The starting design was a 71-residue helical minibinder that lay with its second and third helices against a glycosyltransferase family 1 protein from Hymenobacter sp.

Target sequence: MLHFGYYGRLIPEKGIEVLRQLSEDPTVAGIEFHIWGEGEAYQADFFARHPQLRYHGPFAGRSELQAVLSGLDAYLLLSTHPEGLPIALLEVMSTGLPWLATDRGGVADIACDPLATRVIPMTSTYPEIKAAVLALAADIRAGRVSRTAQKALYATTFSSQVLVQRWRETLGLPPATR

Starting binder sequence: SEEEEALKEARKILKEAKESDSYIETLAYLEKILEIAVEKGMFDKVDEFLDIVENSMDDEELFDKLEELLQ

Structure prediction before any mutation:
């Protein structure tokens, strides 16, 4: 049994309805779908009506990040509207967890590993999203997706420390002392 | 003042960064804000800006904290 999840704001633009649809699809075998967060449109009564989408309550931020992600096999960000900075995907990368995301402007710029960082068009239909989810699941089951490689990619290229250091260099600022 | 004018320009650029749907474009806007702060010698704000970028968990937290910093 694989565990795929999402944490963040629970708003329609984050593709919550697609996650619900996947969780209730009888042809999506061997994957449990998990969700953390809060939002006005998705409260306790919604999750009571859709128990196959496993709701775990609000997300308390960084202090819970490692515990939340350690129980998952992949992270899903299936947004239907553009967002500029994919910080959540970068935080997921820091733990080595692979992700599948819709291409919403900034995501393709950080998707450097075709096995661990997967991108599909924001205009993807449900069958296309489902096919991508199942393909990721198959590659995880086959051991083709490396968490060690994902963590290394984050640490060398996309960490906030790398970004901040590049800015210090570009702007002629001294290196961080800590 | 020169500092107040720099903050007004920085807030305008931050709004553009927040509305951008491009990672590279957003980073370029944020770098431009840092450039302004460095040119004006506002190094306390530069340090705090960099700490916010390094420690934010998502873009909503990042922009909320940067908006507060630039008030």

The binder's Leu27, Leu30, Glu31, Leu34 and Val53 gathered around the target's Trp167. At one end of the interface, binder Val38, Phe43 and Val46 met target Leu173. At the other, binder Tyr23 rested on the target's Leu85, Pro86, Gly106 and Ile110, and the binder loop around Met57 lay near target Arg62. All structures and changes in binding described here were computed, not measured. Each variant was built on, and compared with, the best design up to that point, called the parent.

Asp59Glu was predicted to leave binding essentially unchanged. The longer loop side chain gained a hydrogen bond to the backbone of target Gly84, but it still sat beside the like-charged Glu83, and binder Tyr23 lost contact with target Pro86. These effects may have cancelled, and the starting design remained the parent.

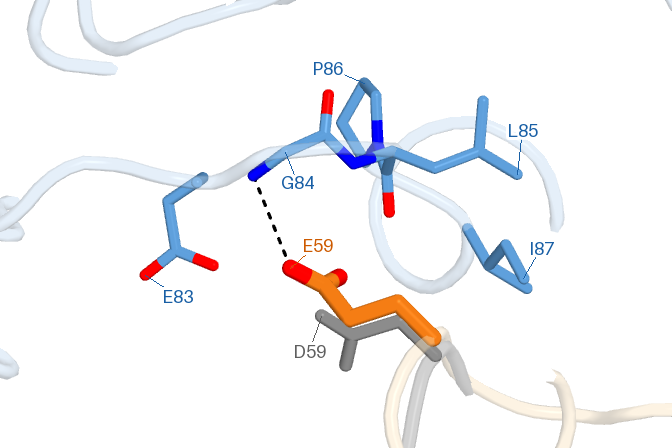
Asp59Glu beside target Glu83, Gly84 and Leu85, with the old side chain in gray, the new one in orange and target residues in blue. Each close-up shows one of several predicted models, with close polar atoms joined by dashes; some don't hold up in repeat predictions, and the text doesn't count them.

Ser20Met + Glu31Asp + Val38Ile + Val53Leu was a poorer predicted binder and was dropped. It could not be placed reliably on the target. Binder Glu31 and Val53 had both touched target Trp167, so shortening one and enlarging the other may have spoiled that fit, though no single mutation could be blamed.

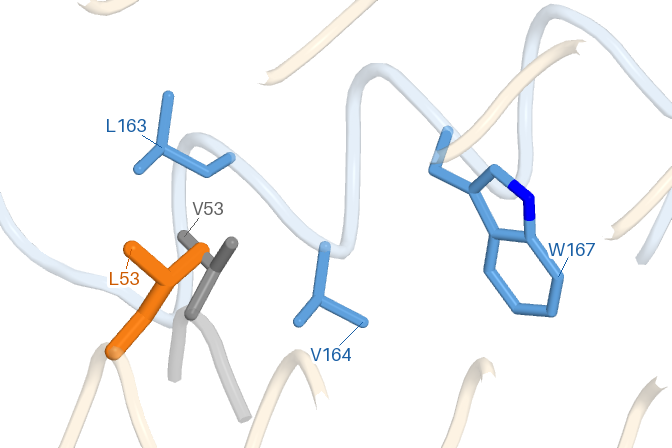
Val53Leu near target Leu163, Val164 and Trp167.

Asp21Ser + Met57Phe + Asp58Leu was expected to enhance affinity greatly and became the parent. In the binder loop after helix 3, Asp58 had only grazed target Ile87, whereas Leu58 lay against Leu90 and Glu91. Position 57 left the target's Arg62 region for Ser160 and Leu163, and position 21 gave up target Pro82. Replacing an acid near Glu91 and covering two target leucines with nonpolar side chains plausibly helped, but the credit belonged to the set.

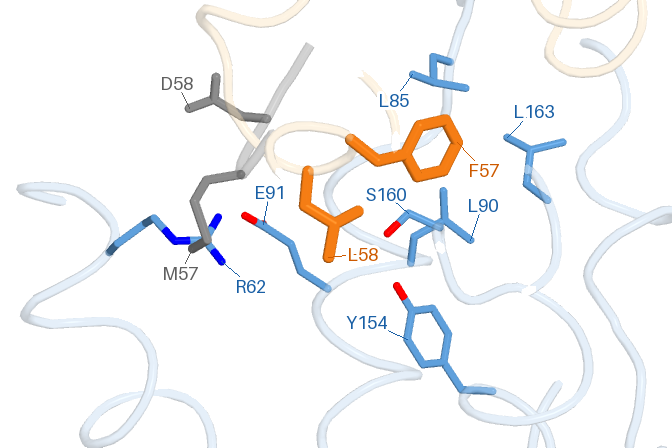
Met57Phe and Asp58Leu among target Arg62, Leu90, Glu91 and Leu163, with the old binder laid onto the new pose.

Tyr23Phe + Leu30Phe + Asp59Glu was predicted to diminish binding and was not kept. In helix 2, Phe23 added target Phe158 to the tyrosine's contacts and Phe30 stayed on Trp167, while in the loop Glu59 formed a salt bridge with target Arg62. These apparently favorable contacts did not explain the decline.

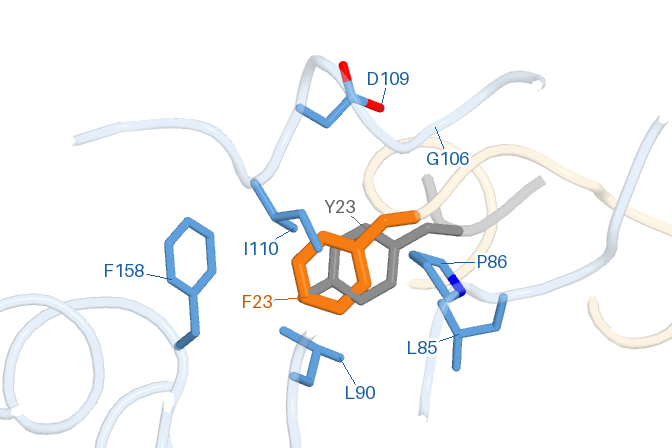
Tyr23Phe among target Leu85, Leu90, Ile110 and Phe158.

Tyr23His + Leu34Trp + Val38Ile was a much poorer predicted binder, with no dependable placement, and was discarded. Histidine brought a more polar ring to the site formed by target Leu85, Leu90 and Ile110. Tryptophan may also have been too bulky where binder Leu34 had fitted against target Trp167 and Leu171.

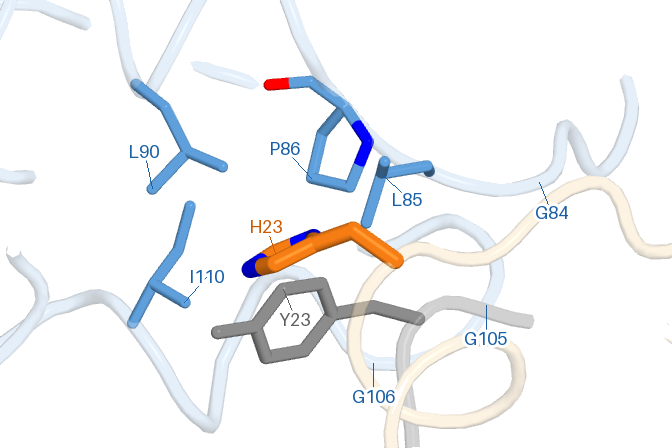
Tyr23His near target Leu85, Leu90 and Ile110, with the variant laid onto the parent's pose.

Ser21Gln + Tyr23Lys + Leu27Lys + Leu30Ala was expected to reduce affinity sharply, so the parent stood. The model found no convincing binding mode. The lysines replaced side chains that had touched target Leu90, Ile110 and Leu163, and alanine offered less surface to Trp167. Much of helix 2's nonpolar face was thus removed at once, a likely cause.

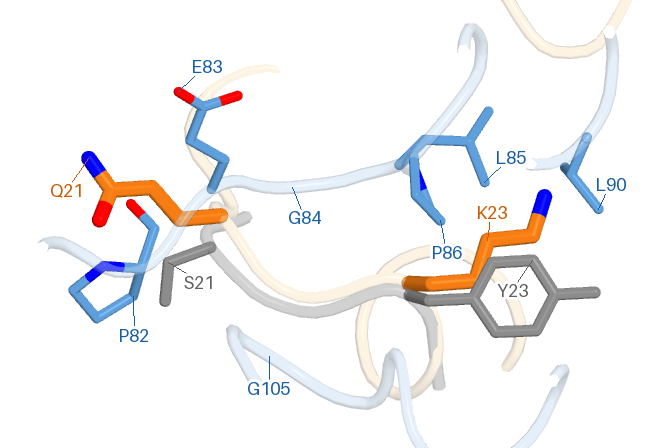
Tyr23Lys and Ser21Gln near target Glu83, Leu85 and Leu90, with the variant laid onto the parent's pose.

Tyr23Leu + Glu31Arg + Leu50Phe + Leu58Gln was predicted to diminish binding severely and was set aside. Its position on the target was uncertain. The binder had lost its ring at 23, reversed a charge beside target Trp167, added bulk against target Val164 and Arg168, and turned polar beside target Leu90. Any of these could have contributed.

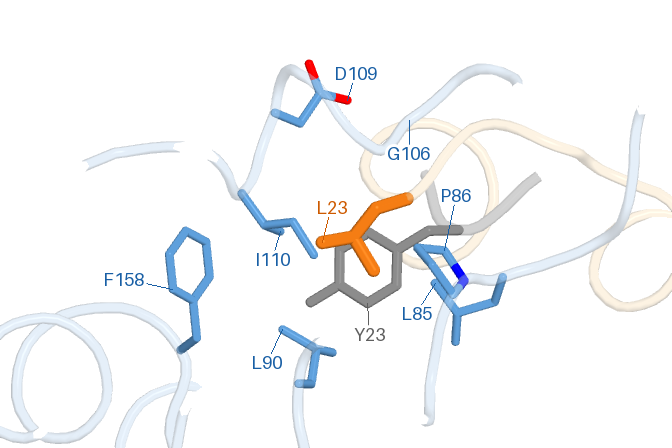
Tyr23Leu among target Leu85, Leu90, Ile110 and Phe158.

Tyr23Lys + Glu31Lys + Val38Ala + Val53Ile was a far poorer predicted binder and went no further. No trustworthy complex emerged. Lysine again faced the nonpolar site around target Ile110, where burying a charge would be costly. Alanine also had less reach toward target Leu171 and Leu173, and both other mutations bordered Trp167.

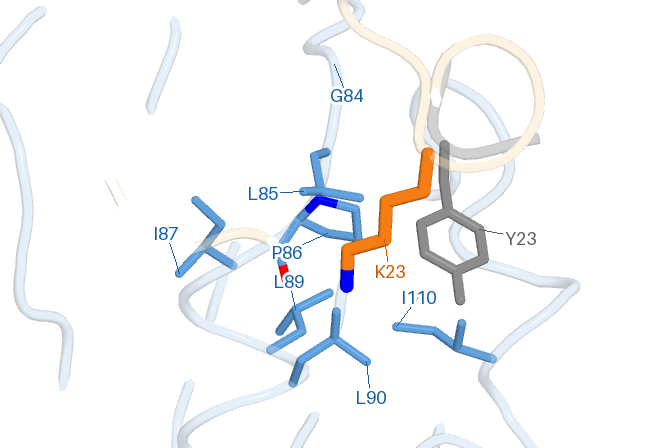
Tyr23Lys near target Leu85, Leu90 and Ile110, with the variant laid onto the parent's pose.

Tyr23Phe + Ile24Phe + Leu27Ala + Glu35Lys was predicted to boost binding strongly and was carried forward as the parent. Phe23 exchanged target Leu85 for Phe158 while keeping Leu90 and Ile110, and Phe24 reached Phe158 as well as Asp109. Ala27 and Lys35 retained their predecessors' contacts with target Leu163 and Leu171, and binder Ser20 gained a backbone hydrogen bond with target Leu85. Since Tyr23Phe had also appeared in an unsuccessful set, its neighbors may have mattered, with the paired rings enclosing Phe158 and the small alanine perhaps making room.

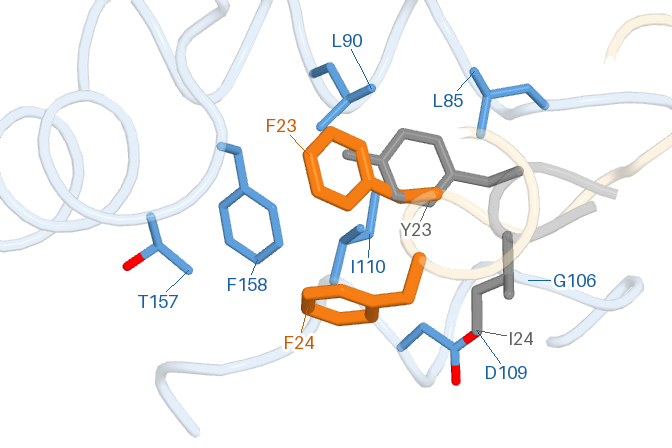
Tyr23Phe and Ile24Phe beside target Leu90, Asp109, Ile110 and Phe158.

Glu31Phe + Phe49Trp + Leu50His + Glu54Ala was expected to reduce affinity greatly and was not adopted. No reliable pose was obtained. Larger rings at binder positions 31 and 49 may have crowded target Trp167. In helix 3, histidine replaced a leucine lying on target Val164 and Arg168, and alanine removed most of the side chain that had met Gln161.

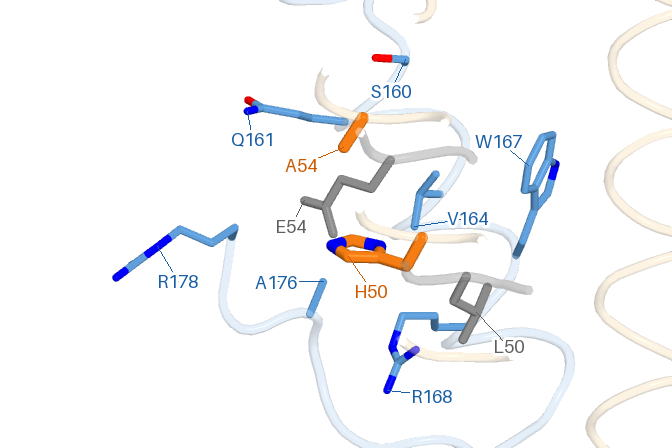
Leu50His and Glu54Ala near target Ser160, Gln161, Val164 and Arg168.

Leu34Arg was a much poorer predicted binder and was rejected. This mutation alone left the binder without a credible placement. The leucine, in helix 2, had nestled against target Trp167 and Leu171, and a long, charged side chain probably could not be accommodated in that hydrophobic spot.

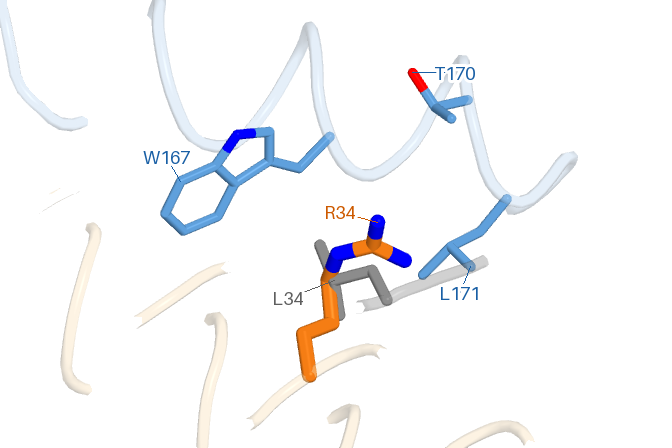
Leu34Arg beside target Trp167, Thr170 and Leu171.

Phe23Leu + Glu31Lys + Val53Ile + Leu58Asp was predicted to diminish binding steeply, leaving the parent in place. The modelled complex was unreliable. Leu23 lacked the ring that had met target Phe158, Asp58 returned an acid to the neighborhood of target Leu90 and Glu91, and the remaining mutations flanked Trp167. Their effects could not be separated.

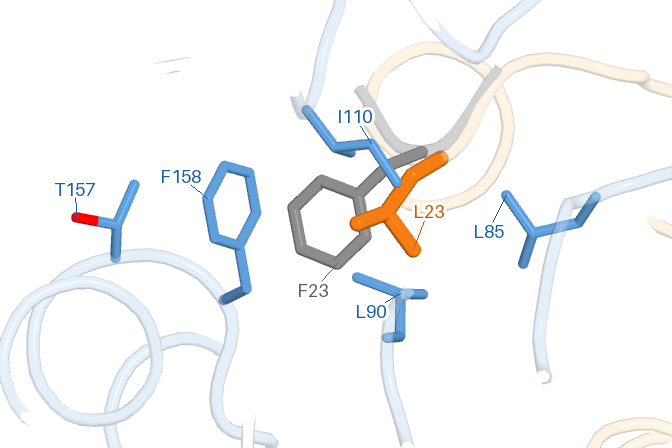
Phe23Leu near target Leu90, Ile110 and Phe158, with the variant laid onto the parent's pose.

Ser21Leu + Leu30Tyr + Glu54Met + Leu58Val was expected to reduce affinity markedly and was dropped. The shorter Val58 kept only target Glu91, losing Ile87 and Leu90, and binder Ser20 lost its backbone bond to target Leu85. Tyr30 stayed on target Trp167. Leu21 and Met54 added contacts, including target Gly105 and Val164 respectively, but these apparently did not compensate.

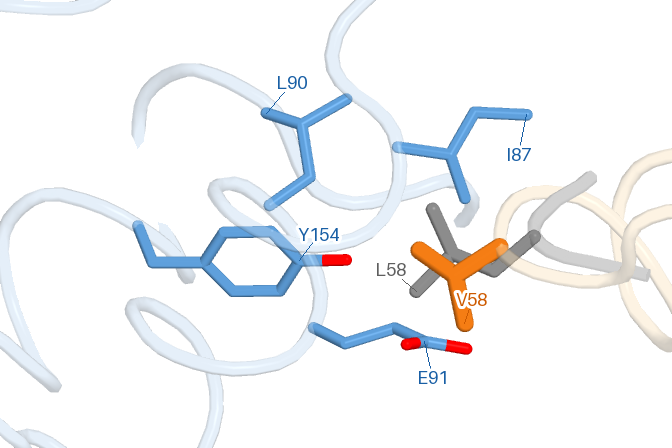
Leu58Val beside target Ile87, Leu90 and Glu91.

Ser20Glu + Ser21Lys + Ala27Leu + Phe57Met was a far poorer predicted binder and was not retained. The binder shifted, and Lys21 hydrogen-bonded to the backbone of target Phe59. Binder Glu20 and Met57 had no stable partners, Ser22 lost its hydrogen bond to target Asp109, and Phe23 came away from target Ile110 and Phe158. The loss of this anchoring probably outweighed the new bond.

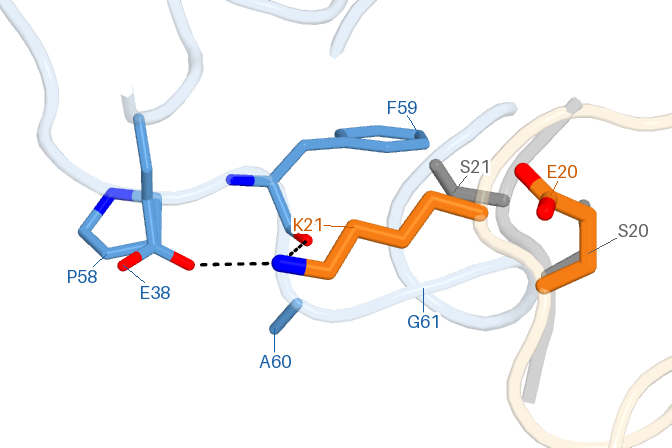
Ser21Lys and Ser20Glu near target Glu38, Pro58 and Phe59, with the old binder laid onto the new pose.

Phe23Tyr + Phe57His + Leu58Ser was predicted to diminish binding greatly and was discarded. Tyr23 touched more of the target and bonded through its backbone to Asp109, but binder Phe24 lost target Phe158. His57 left target Leu163 to hydrogen-bond with Glu91, and Ser58 merely brushed Ile87. The new polar bonds seemed a poor trade for the lost hydrophobic packing.

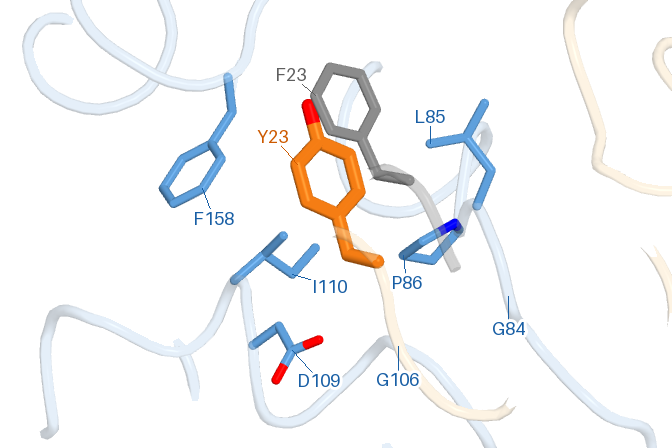
Phe23Tyr among target Leu85, Asp109, Ile110 and Phe158.

Leu30Phe was expected to enhance affinity and became the parent. Both side chains touched target Trp167, but the phenyl ring probably offered the indole a broader surface. Elsewhere, binder Phe43 regained target Leu173, while binder Val53 lost target Val164. The same mutation had earlier been part of a set that fared worse, so either its companions or the different parent had presumably masked its value.

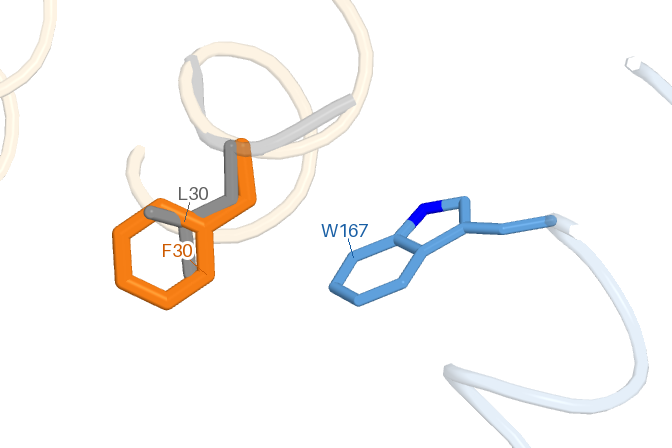
Leu30Phe against target Trp167.

Phe23Ile + Phe30Tyr + Val38Phe + Glu54Val was a much poorer predicted binder and was not kept. It had no well-defined pose. Isoleucine removed a ring that had spanned target Leu90, Ile110, Phe158 and Leu163, and tyrosine added a hydroxyl near Trp167. Added bulk near target Leu173 and a shorter side chain near Gln161 may also have contributed.

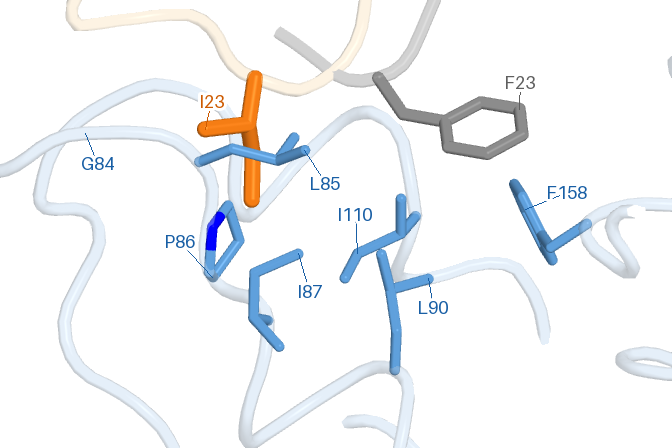
Phe23Ile near target Leu90, Ile110 and Phe158, with the variant laid onto the parent's pose.

The best design overall carried Asp21Ser + Tyr23Phe + Ile24Phe + Leu27Ala + Leu30Phe + Glu35Lys + Met57Phe + Asp58Leu. It was a far better predicted binder than the start, with a confidently modelled interface.

Final binder sequence: SEEEEALKEARKILKEAKESSSFFETAAYFEKILKIAVEKGMFDKVDEFLDIVENSFLDEELFDKLEELLQ

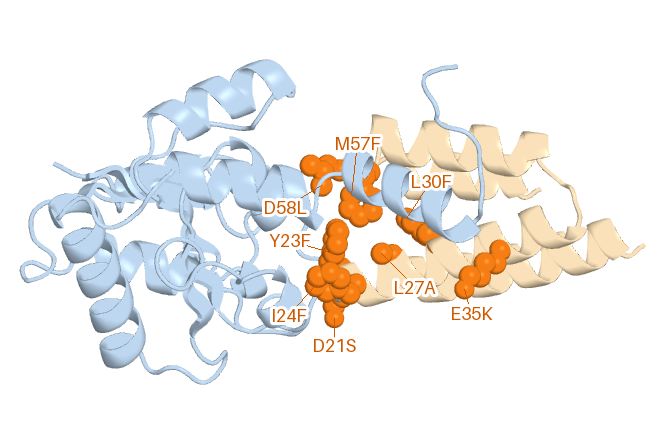
The whole final complex, with the target in pale blue, the binder in pale orange and side chains that differ from the start as orange spheres.

The predictions favored a largely hydrophobic binder face. Around the target's Trp167 they favored phenylalanine at binder position 30 and leucine over arginine at 34, both supported by single mutations. The evidence from combined mutations pointed to phenylalanines at 23 and 24 against target Phe158, with a small residue at 27, and to Phe57 and Leu58 covering target Leu163 and Leu90. Binder Leu50 and Val53 completed the nonpolar face, while Ser22, Glu31, Glu54 and Asp59 made polar links to target Asp109, Thr170, Ser160 and Arg62 respectively. The predictions argued against charge at binder position 34 and, less directly, against losing the aromatic ring at 23, placing shorter or polar side chains at 58, and trading hydrophobic packing for extra hydrogen bonds.